The target is a DUF190 domain-containing protein from Candidatus Bathyarchaeota archaeon, and the binder is a small helical protein of 91 residues. Every structure and every outcome described here is computed, not measured, so whether any of these designs really binds is unknown.

Target sequence: MPYKIDIYIGSDNKTRKISRDYLEKLKNWASKVFPAGYTLLKGKGFYNGGSEDSIIVTVLSPENFPLKDEIEFLKRALGQEAILLSKSYIELQVI

Starting design: MTAPEEIRVLARRYFRGEISRDEFADGLADVVARHADAGMKVSAILDAIESEARAAGIEDDDINDAIFLTFNALMEEPYKGFFERQRRKQQ

Predicted structure:
């Protein structure tokens, strides 16, 4: 059963930005966890009159698999307090 | 020794400057290969690295780099089964 997997990652806590090094660590992680491919989306979170740059790693997967340990490494490697994981059942067709 | 205990010793040597970054990465690969079938708690591995880094006064960016090197070792082919085995156990 196919899934849409979305992983929401905030800006670097120290710089409040998404630096080249931060992004390269994320991309290297994603390429190893999702060797069949992934998409990066840039976004902003809005709260309390402010905003924060964010990145969403999006994967369309023909199957579900647990990612808890892989995401824990990402969280610690990026110095993040939390990373949000969203999974949705989808209809997926490759043409 | 367990894999987290070996990684703690290896990380201590690395953060003290006794071994290079490449020697640390090679040592991680060796530990992972020898413990591939035993199972390893990810939290114990991460805590071992972070506690040794803090004891040595290592800056956050260098701690994060060491964690990244450890993730790479766990994703190498002999250890690739670790994450797959962990997933099976959680099903």
């Amino acid at each position: 059963m196919p899934y849409k997997i979305d992983i929401y990652i905030g800006s670097d806590n120290k710089t409040r930005k998404i630096s080249r090094d931060y992004l390269e660590k994320l991309k290297n992680w994603a390429s190893k966890v999702f060797p069949a491919g992934y998409t990066l989306l840039k976004g902003k979170g809005f709260y309390n009159g402010g905003s924060e740059d964010s990145i969403i790693v999006t994967v369309l997967s023909p199957e579900n698999f647990p990612l808890k340990d892989e995401i824990e490494f990402l969280k610690r490697a990026l110095g993040q307090e939390a990373i949000l994981l969203s999974k949705s059942y989808i209809e997926l067709q490759v043409i | 020794m367990t894999a987290p205990e070996e990684i703690r010793v290896l990380a201590r040597r690395y953060f003290r400057g006794e071994i290079s970054r490449d020697e640390f990465a090679d040592g991680l690969a060796d530990v992972v290969a020898r413990h591939a079938d035993a199972g390893m708690k990810v939290s114990a591995i991460l805590d071992a690295i972070e506690s040794e880094a803090r004891a040595a006064g290592i800056e956050d960016d260098d701690i994060n780099d060491a964690i990244f090197l450890t993730f790479n070792a766990l994703m190498e082919e002999p250890y690739k089964g670790f994450f797959e085995r962990q997933r099976r156990k959680q099903q």

The starting design lays its helices 3 and 4 across two helices of the target, with helix 5 reaching over one edge. The center of the contact is the target's F73, which the binder's V42, L46, I67, T70, F71, L74 and F83 all touch. F71 also reaches the target's W29, K32 and V33. Around this oily core sit charged pairs: the binder's D47 and E50 with the target's R76, and the binder's R87 with the target's E70. This is the first working design, and each variant below is compared with the working design of its moment.

The first variant carries one edit, A38R, and is predicted to bind about as well as the working design, which stays as it was. Residue 38 lies in the binder's helix 2 and has no steady contact with the target as alanine or as arginine. A long, charged side chain that meets nothing on the target plausibly has little to add there.

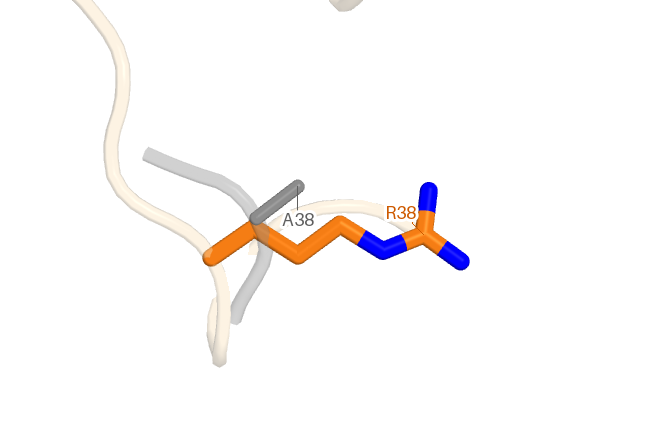
Close-up of A38R, with the old side chain in gray and the new one in orange; no target residue (blue) is close enough to be drawn. Dashes in these pictures mark polar contacts in a single prediction; only those that persist from model to model count as bonds in the text.

L46K, E50G and N64P come together in the next variant, and computed binding goes down, so the working design is kept. Before the edits, L46 packs against the target's F73 and R76, E50 forms a salt bridge with R76, and N64 rests on A77. The model settles on no reliable placement for the three new residues. A likely factor is charge: lysine brings a positive group toward the positive R76, while glycine removes the negative partner R76 had. The three effects can't be separated.

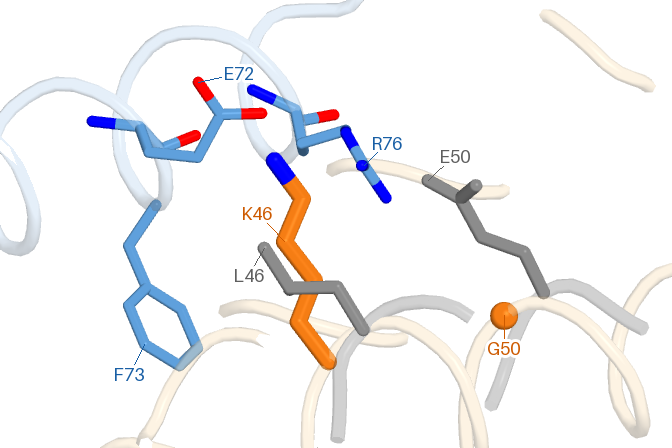
L46K and E50G laid onto the earlier design's pose, near the target's E72, F73 and R76.

Another variant combines D60S, A66V and T70V, all in helix 4, and is predicted to bind better; it becomes the working design. V70 still packs on the target's F73, as T70 did, while residue 60 stays only loosely near K14 and residue 66 touches nothing steadily. Elsewhere, the binder's D65 now pairs with the target's K25 and its E76 with K32, though I67 loses its contact with F73. The two new salt bridges may account for the gain, but the credit belongs to the three edits jointly.

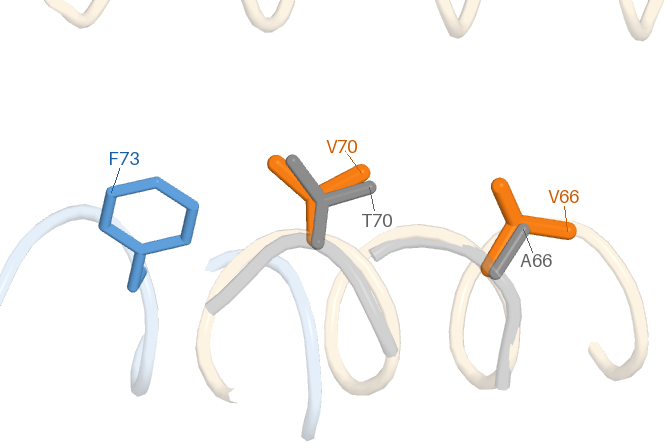
Close-up of T70V and A66V, with the target's F73.

L46E, tried alone, is predicted to impair binding severely, and the working design stands. Here L46 packs on the target's E72, F73 and R76. No dependable pose emerges for the glutamate. It could in principle pair with R76, but it also puts a negative charge beside E72 and against the oily F73, which probably outweighs that.

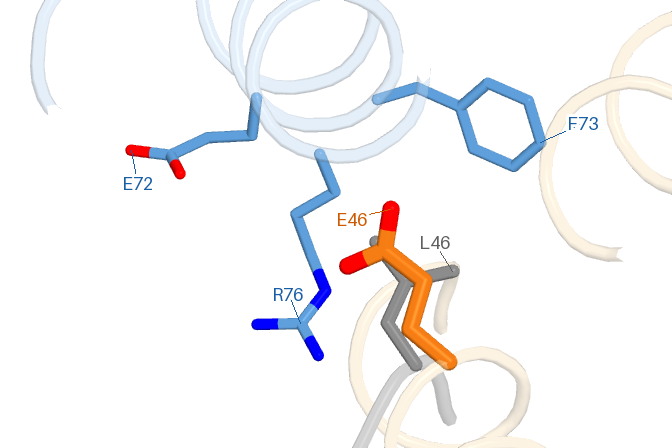
Close-up of L46E, with the target's E72, F73 and R76.

With E50Q, F71Y and E76L made together, the variant is predicted to bind worse and is set aside. E50 had a salt bridge with the target's R76, E76 had one with K32, and F71 packed on W29, K32, V33 and F73. The new side chains can't be placed with confidence. Glutamine and leucine carry no charge, so neither can replace a salt bridge, which may be part of the loss.

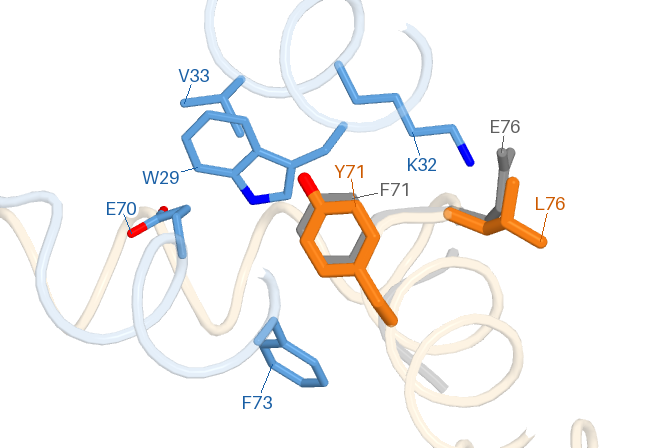
Close-up of F71Y and E76L, with the target's W29, K32, V33, E70 and F73.

The variant with F71Y alone helps to untangle that result: computed binding goes down again, and the working design is unchanged. Tyrosine is phenylalanine plus a hydroxyl group, so the likely problem is a polar group placed among the target's W29, V33 and F73. The pose of Y71 is uncertain, so this remains an inference, but the edit is costly by itself.

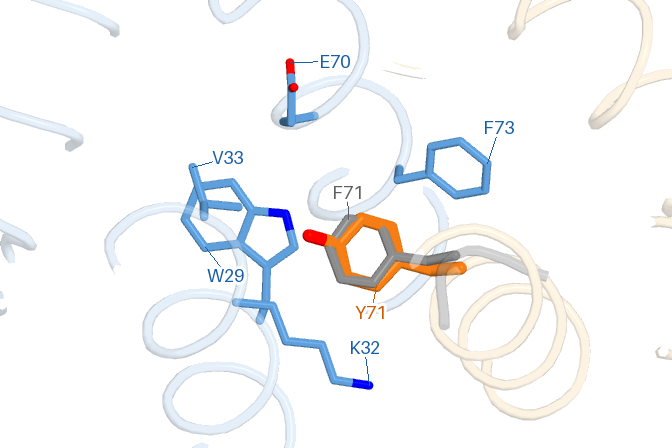
Close-up of F71Y, with the target's W29, K32, V33, E70 and F73.

L74Y and R87Y together leave predicted binding about level, and the working design is retained. Y74 still packs on the target's F73. R87 had packed on P66, hydrogen-bonded to its backbone and paired with E70; Y87 has no steady contact at all. The binder's N72 and E76 also let go of K32, and F83 of D69, while M75 gains V33. The contacts don't explain why so many losses cost so little.

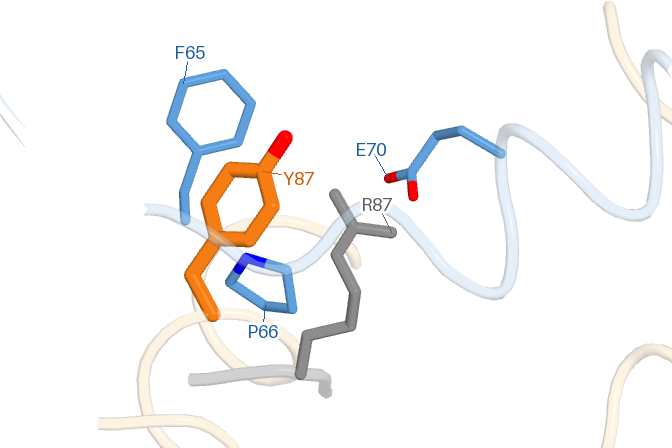
R87Y, with the old binder laid onto the new pose, near the target's F65, P66 and E70.

S43Q, F68R and N72D make up a variant that is predicted to bind far worse, so nothing is carried forward. F68 had packed on the target's K25, N28 and A77, N72 had a hydrogen bond to K32, and S43 sat loosely by R76. None of the replacements has a trustworthy pose. Arginine in place of F68 brings a positive charge close to K25, a plausible source of trouble, though the other two edits may share the blame.

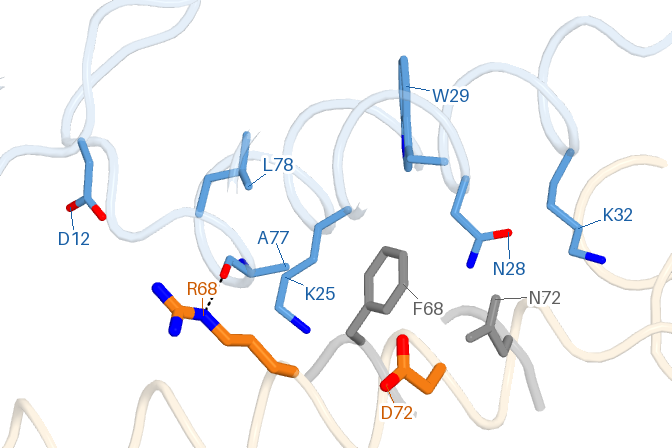
Close-up of F68R and N72D, with the target's D12, K25, N28, W29, K32, A77 and L78.

K41S and E59S, both in loops of the binder, are predicted to improve binding, and this variant becomes the working design. Neither position has a steady contact with the target before or after. The one change at the interface is a new hydrogen bond from the binder's Q86 to the target's D69, far too little to say how the edits help.

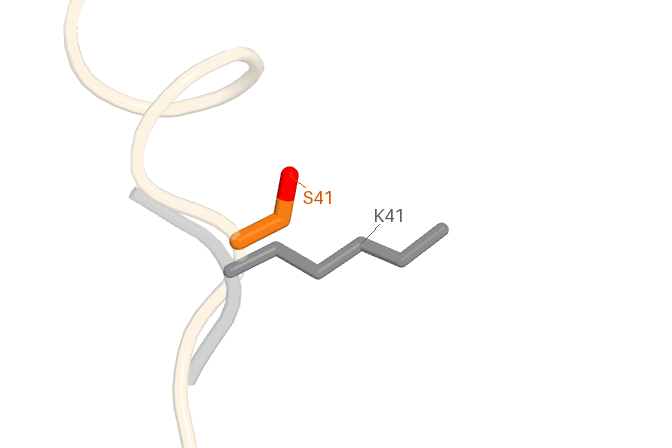
Close-up of K41S; no target residue is close enough to be drawn.

S43A, E76G and K80A are combined next, and computed binding falls steeply; the working design remains. A43 sits loosely near the target's E72 and R76, just as S43 did, and residues 76 and 80 have no steady contact either way. The losses are in helix 5: F83 leaves E70, Q86 loses its hydrogen bond to D69, and R87 leaves F65. Glycine is unusually flexible, so E76G may loosen the loop leading into that helix, but no edit is isolated.

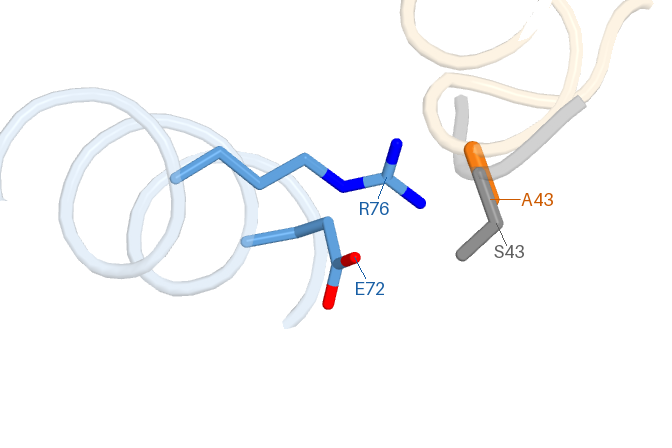
Close-up of S43A, with the target's E72 and R76.

L46I, F83Y and Q86S form a variant that is predicted to bind worse, and it is dropped. I46 keeps the target's F73 and R76 but loses E72. Y83 holds D69, E70 and F73 only weakly where F83 packed on them, and S86 no longer reaches D69. L74 also comes away from F73, and R87 from P66. Serine is shorter than glutamine, which fits the lost hydrogen bond; how much each edit costs is unclear.

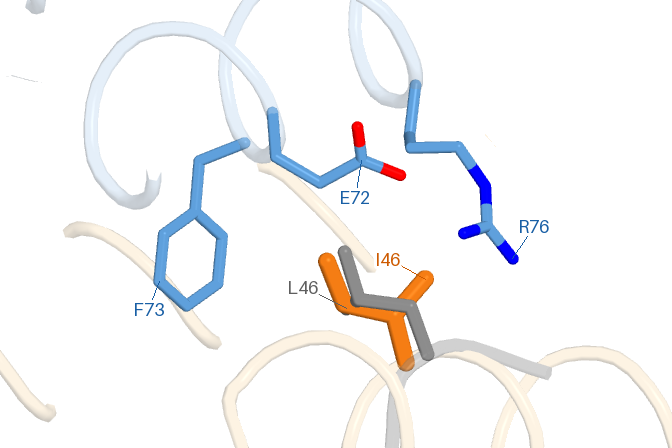
Close-up of L46I, with the target's E72, F73 and R76.

L46S and F68W, made together, are predicted to weaken binding greatly, so the working design holds. L46 packs on the target's E72, F73 and R76, and F68 on K25 and A77; neither replacement gets a clear pose. Serine is small and polar, so it probably gives up much of leucine's oily contact. Tryptophan is oily but larger than phenylalanine, and its share of the loss is unknown.

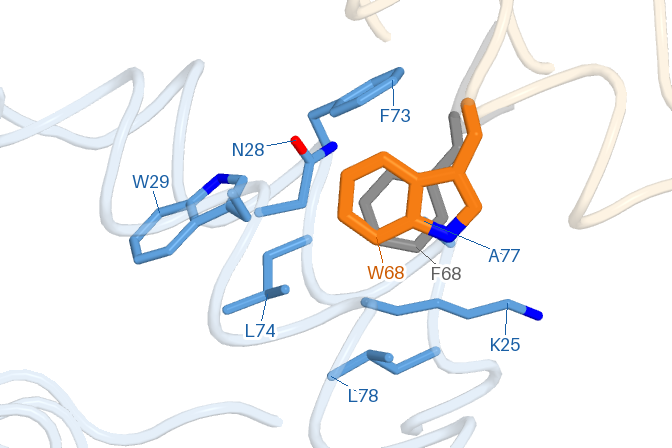
Close-up of F68W, with the target's K25, N28, W29, F73, L74, A77 and L78.

I67W joins F71Y in another variant, and computed binding drops sharply; the working design is kept. I67 packs on the target's R76 and A77, beside the patch that F71 fills. Neither new side chain is placed reliably. F71Y alone brought a smaller predicted loss, against an earlier working design, which hints that the much bulkier tryptophan does harm of its own.

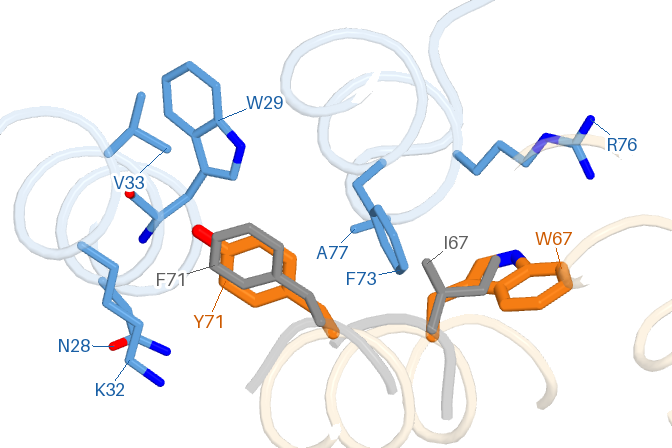
Close-up of F71Y and I67W, with the target's N28, W29, K32, V33, F73, R76 and A77.

V42Y and E50W are predicted to impair binding badly as a pair, and neither is carried forward. V42 packs on the target's D69, E72 and F73, while E50 holds R76 through a salt bridge. The model gives no firm position for either new ring. Tryptophan has no charge to offer R76, a probable part of the loss, and V42Y can't be judged separately.

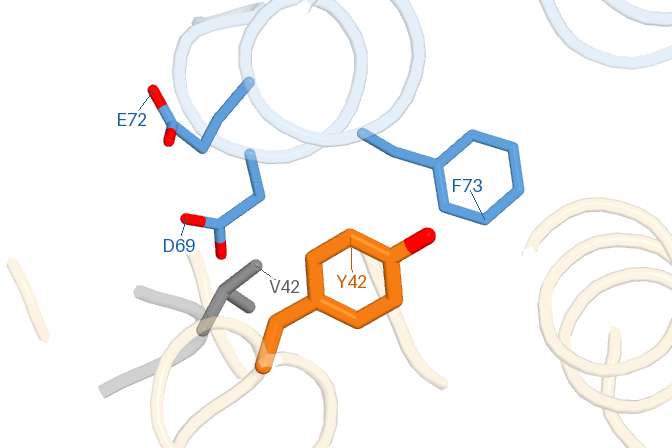
Close-up of V42Y, with the target's D69, E72 and F73.

D61E and F71Y together make a variant that is predicted to bind far worse, leaving the working design in place. This time Y71 has a clear pose: it keeps the target's W29 and F73 but loses K32 and V33. E61 has the same charge as D61 but sits only loosely by K14, where D61 had a salt bridge. Q86 and R87 lose contacts as well. The added length of glutamate may not suit the spacing to K14.

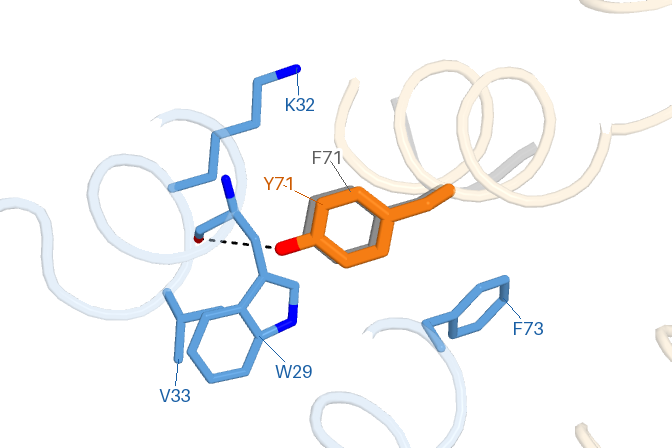
Close-up of F71Y, with the target's W29, K32, V33 and F73.

With S60E, I67Q and F68L, computed binding again goes down by a wide margin, and the working design stays. Q67 still packs on the target's R76, and its side chain gains a hydrogen bond to the backbone of A77. L68 keeps K25 but loses A77, E60 has no steady contact, and Q86 lets go of D69. Leucine is smaller than phenylalanine and probably covers less of the surface, though the drop belongs to all three edits.

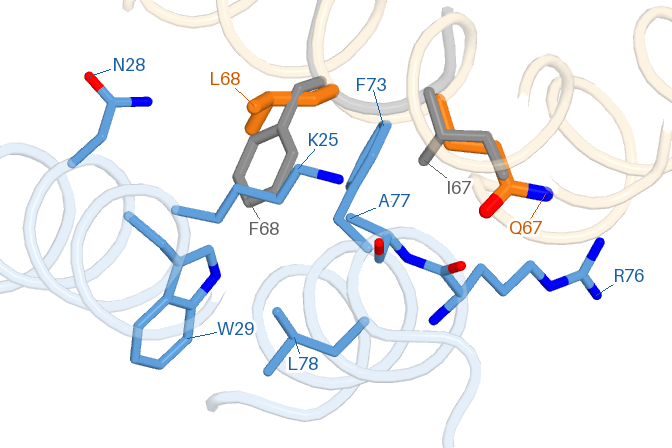
Close-up of F68L and I67Q, with the target's K25, N28, W29, F73, R76, A77 and L78.

F24Y, a lone edit in helix 2, is predicted to bind far better, and it becomes the working design. Residue 24 has no steady contact with the target as phenylalanine or as tyrosine. At the interface, E50 now also packs on the target's R76 and I67 regains F73, while V42 loses E72 and Q86 loses D69. Such a modest exchange doesn't explain so large a gain; an effect within the binder itself is possible, but the contacts can't show it.

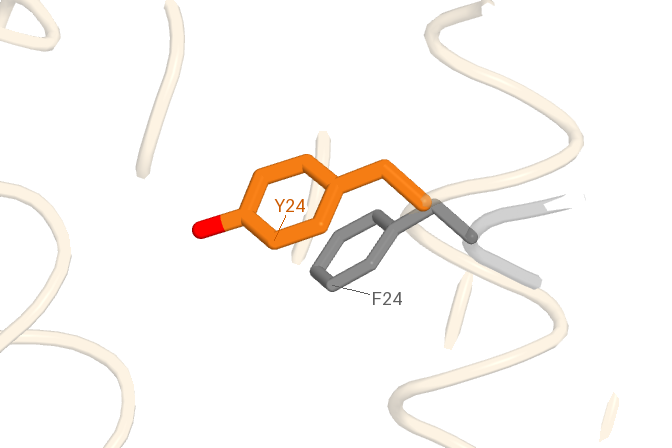
F24Y, with the old binder laid onto the new pose; no target residue is close enough to be drawn.

That variant is the best design overall, and it is predicted to bind far better than the starting one. It carries F24Y, K41S, E59S, D60S, A66V and T70V.

Final design: MTAPEEIRVLARRYFRGEISRDEYADGLADVVARHADAGMSVSAILDAIESEARAAGISSDDINDVIFLVFNALMEEPYKGFFERQRRKQQ

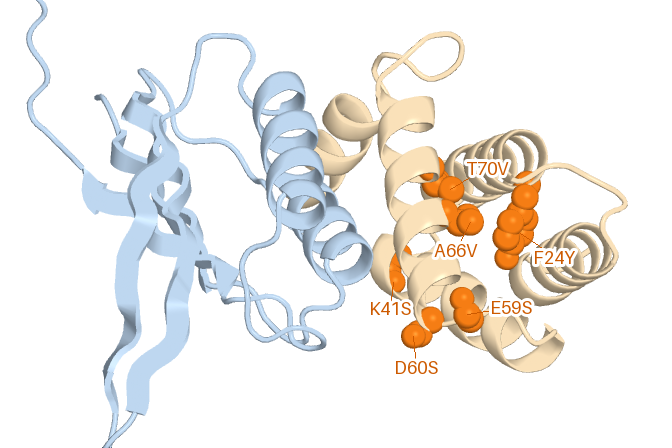
The whole final complex, with the target in pale blue, the binder in pale orange, and the side chains that differ from the start shown as orange spheres.

What this target wants from a binder, as far as the predictions go, is an oily ridge set against F73 and its neighbors, with negative charges around it. The clearest positions are L46 and F71, since L46E and F71Y each lower predicted binding alone. The predictions favor leucine at 46 and a plain phenyl ring at 71, facing W29, K32, V33 and F73. They also favor keeping F68, I67 and V42: every replacement tried there came with a large predicted loss, though always alongside other edits. Position 70 accepts valine, and 74 seems to tolerate tyrosine.

Around that ridge, the target's K14, K25, K32 and R76 suit acidic partners, which the final design supplies with D61, D65, E76, D47 and E50. Neutral replacements for E50 appear only in weaker variants, but never alone. R87 pairs with E70 in the final model, yet losing that contact together with L74Y cost nothing in the predictions, so it looks less critical.

The predictions advise against charge at 46, a hydroxyl at 71, and a positive charge at 68, this last with less certainty. They also favor looking beyond the interface: F24Y touches nothing on the target, yet brings a large predicted gain that its contacts leave unexplained.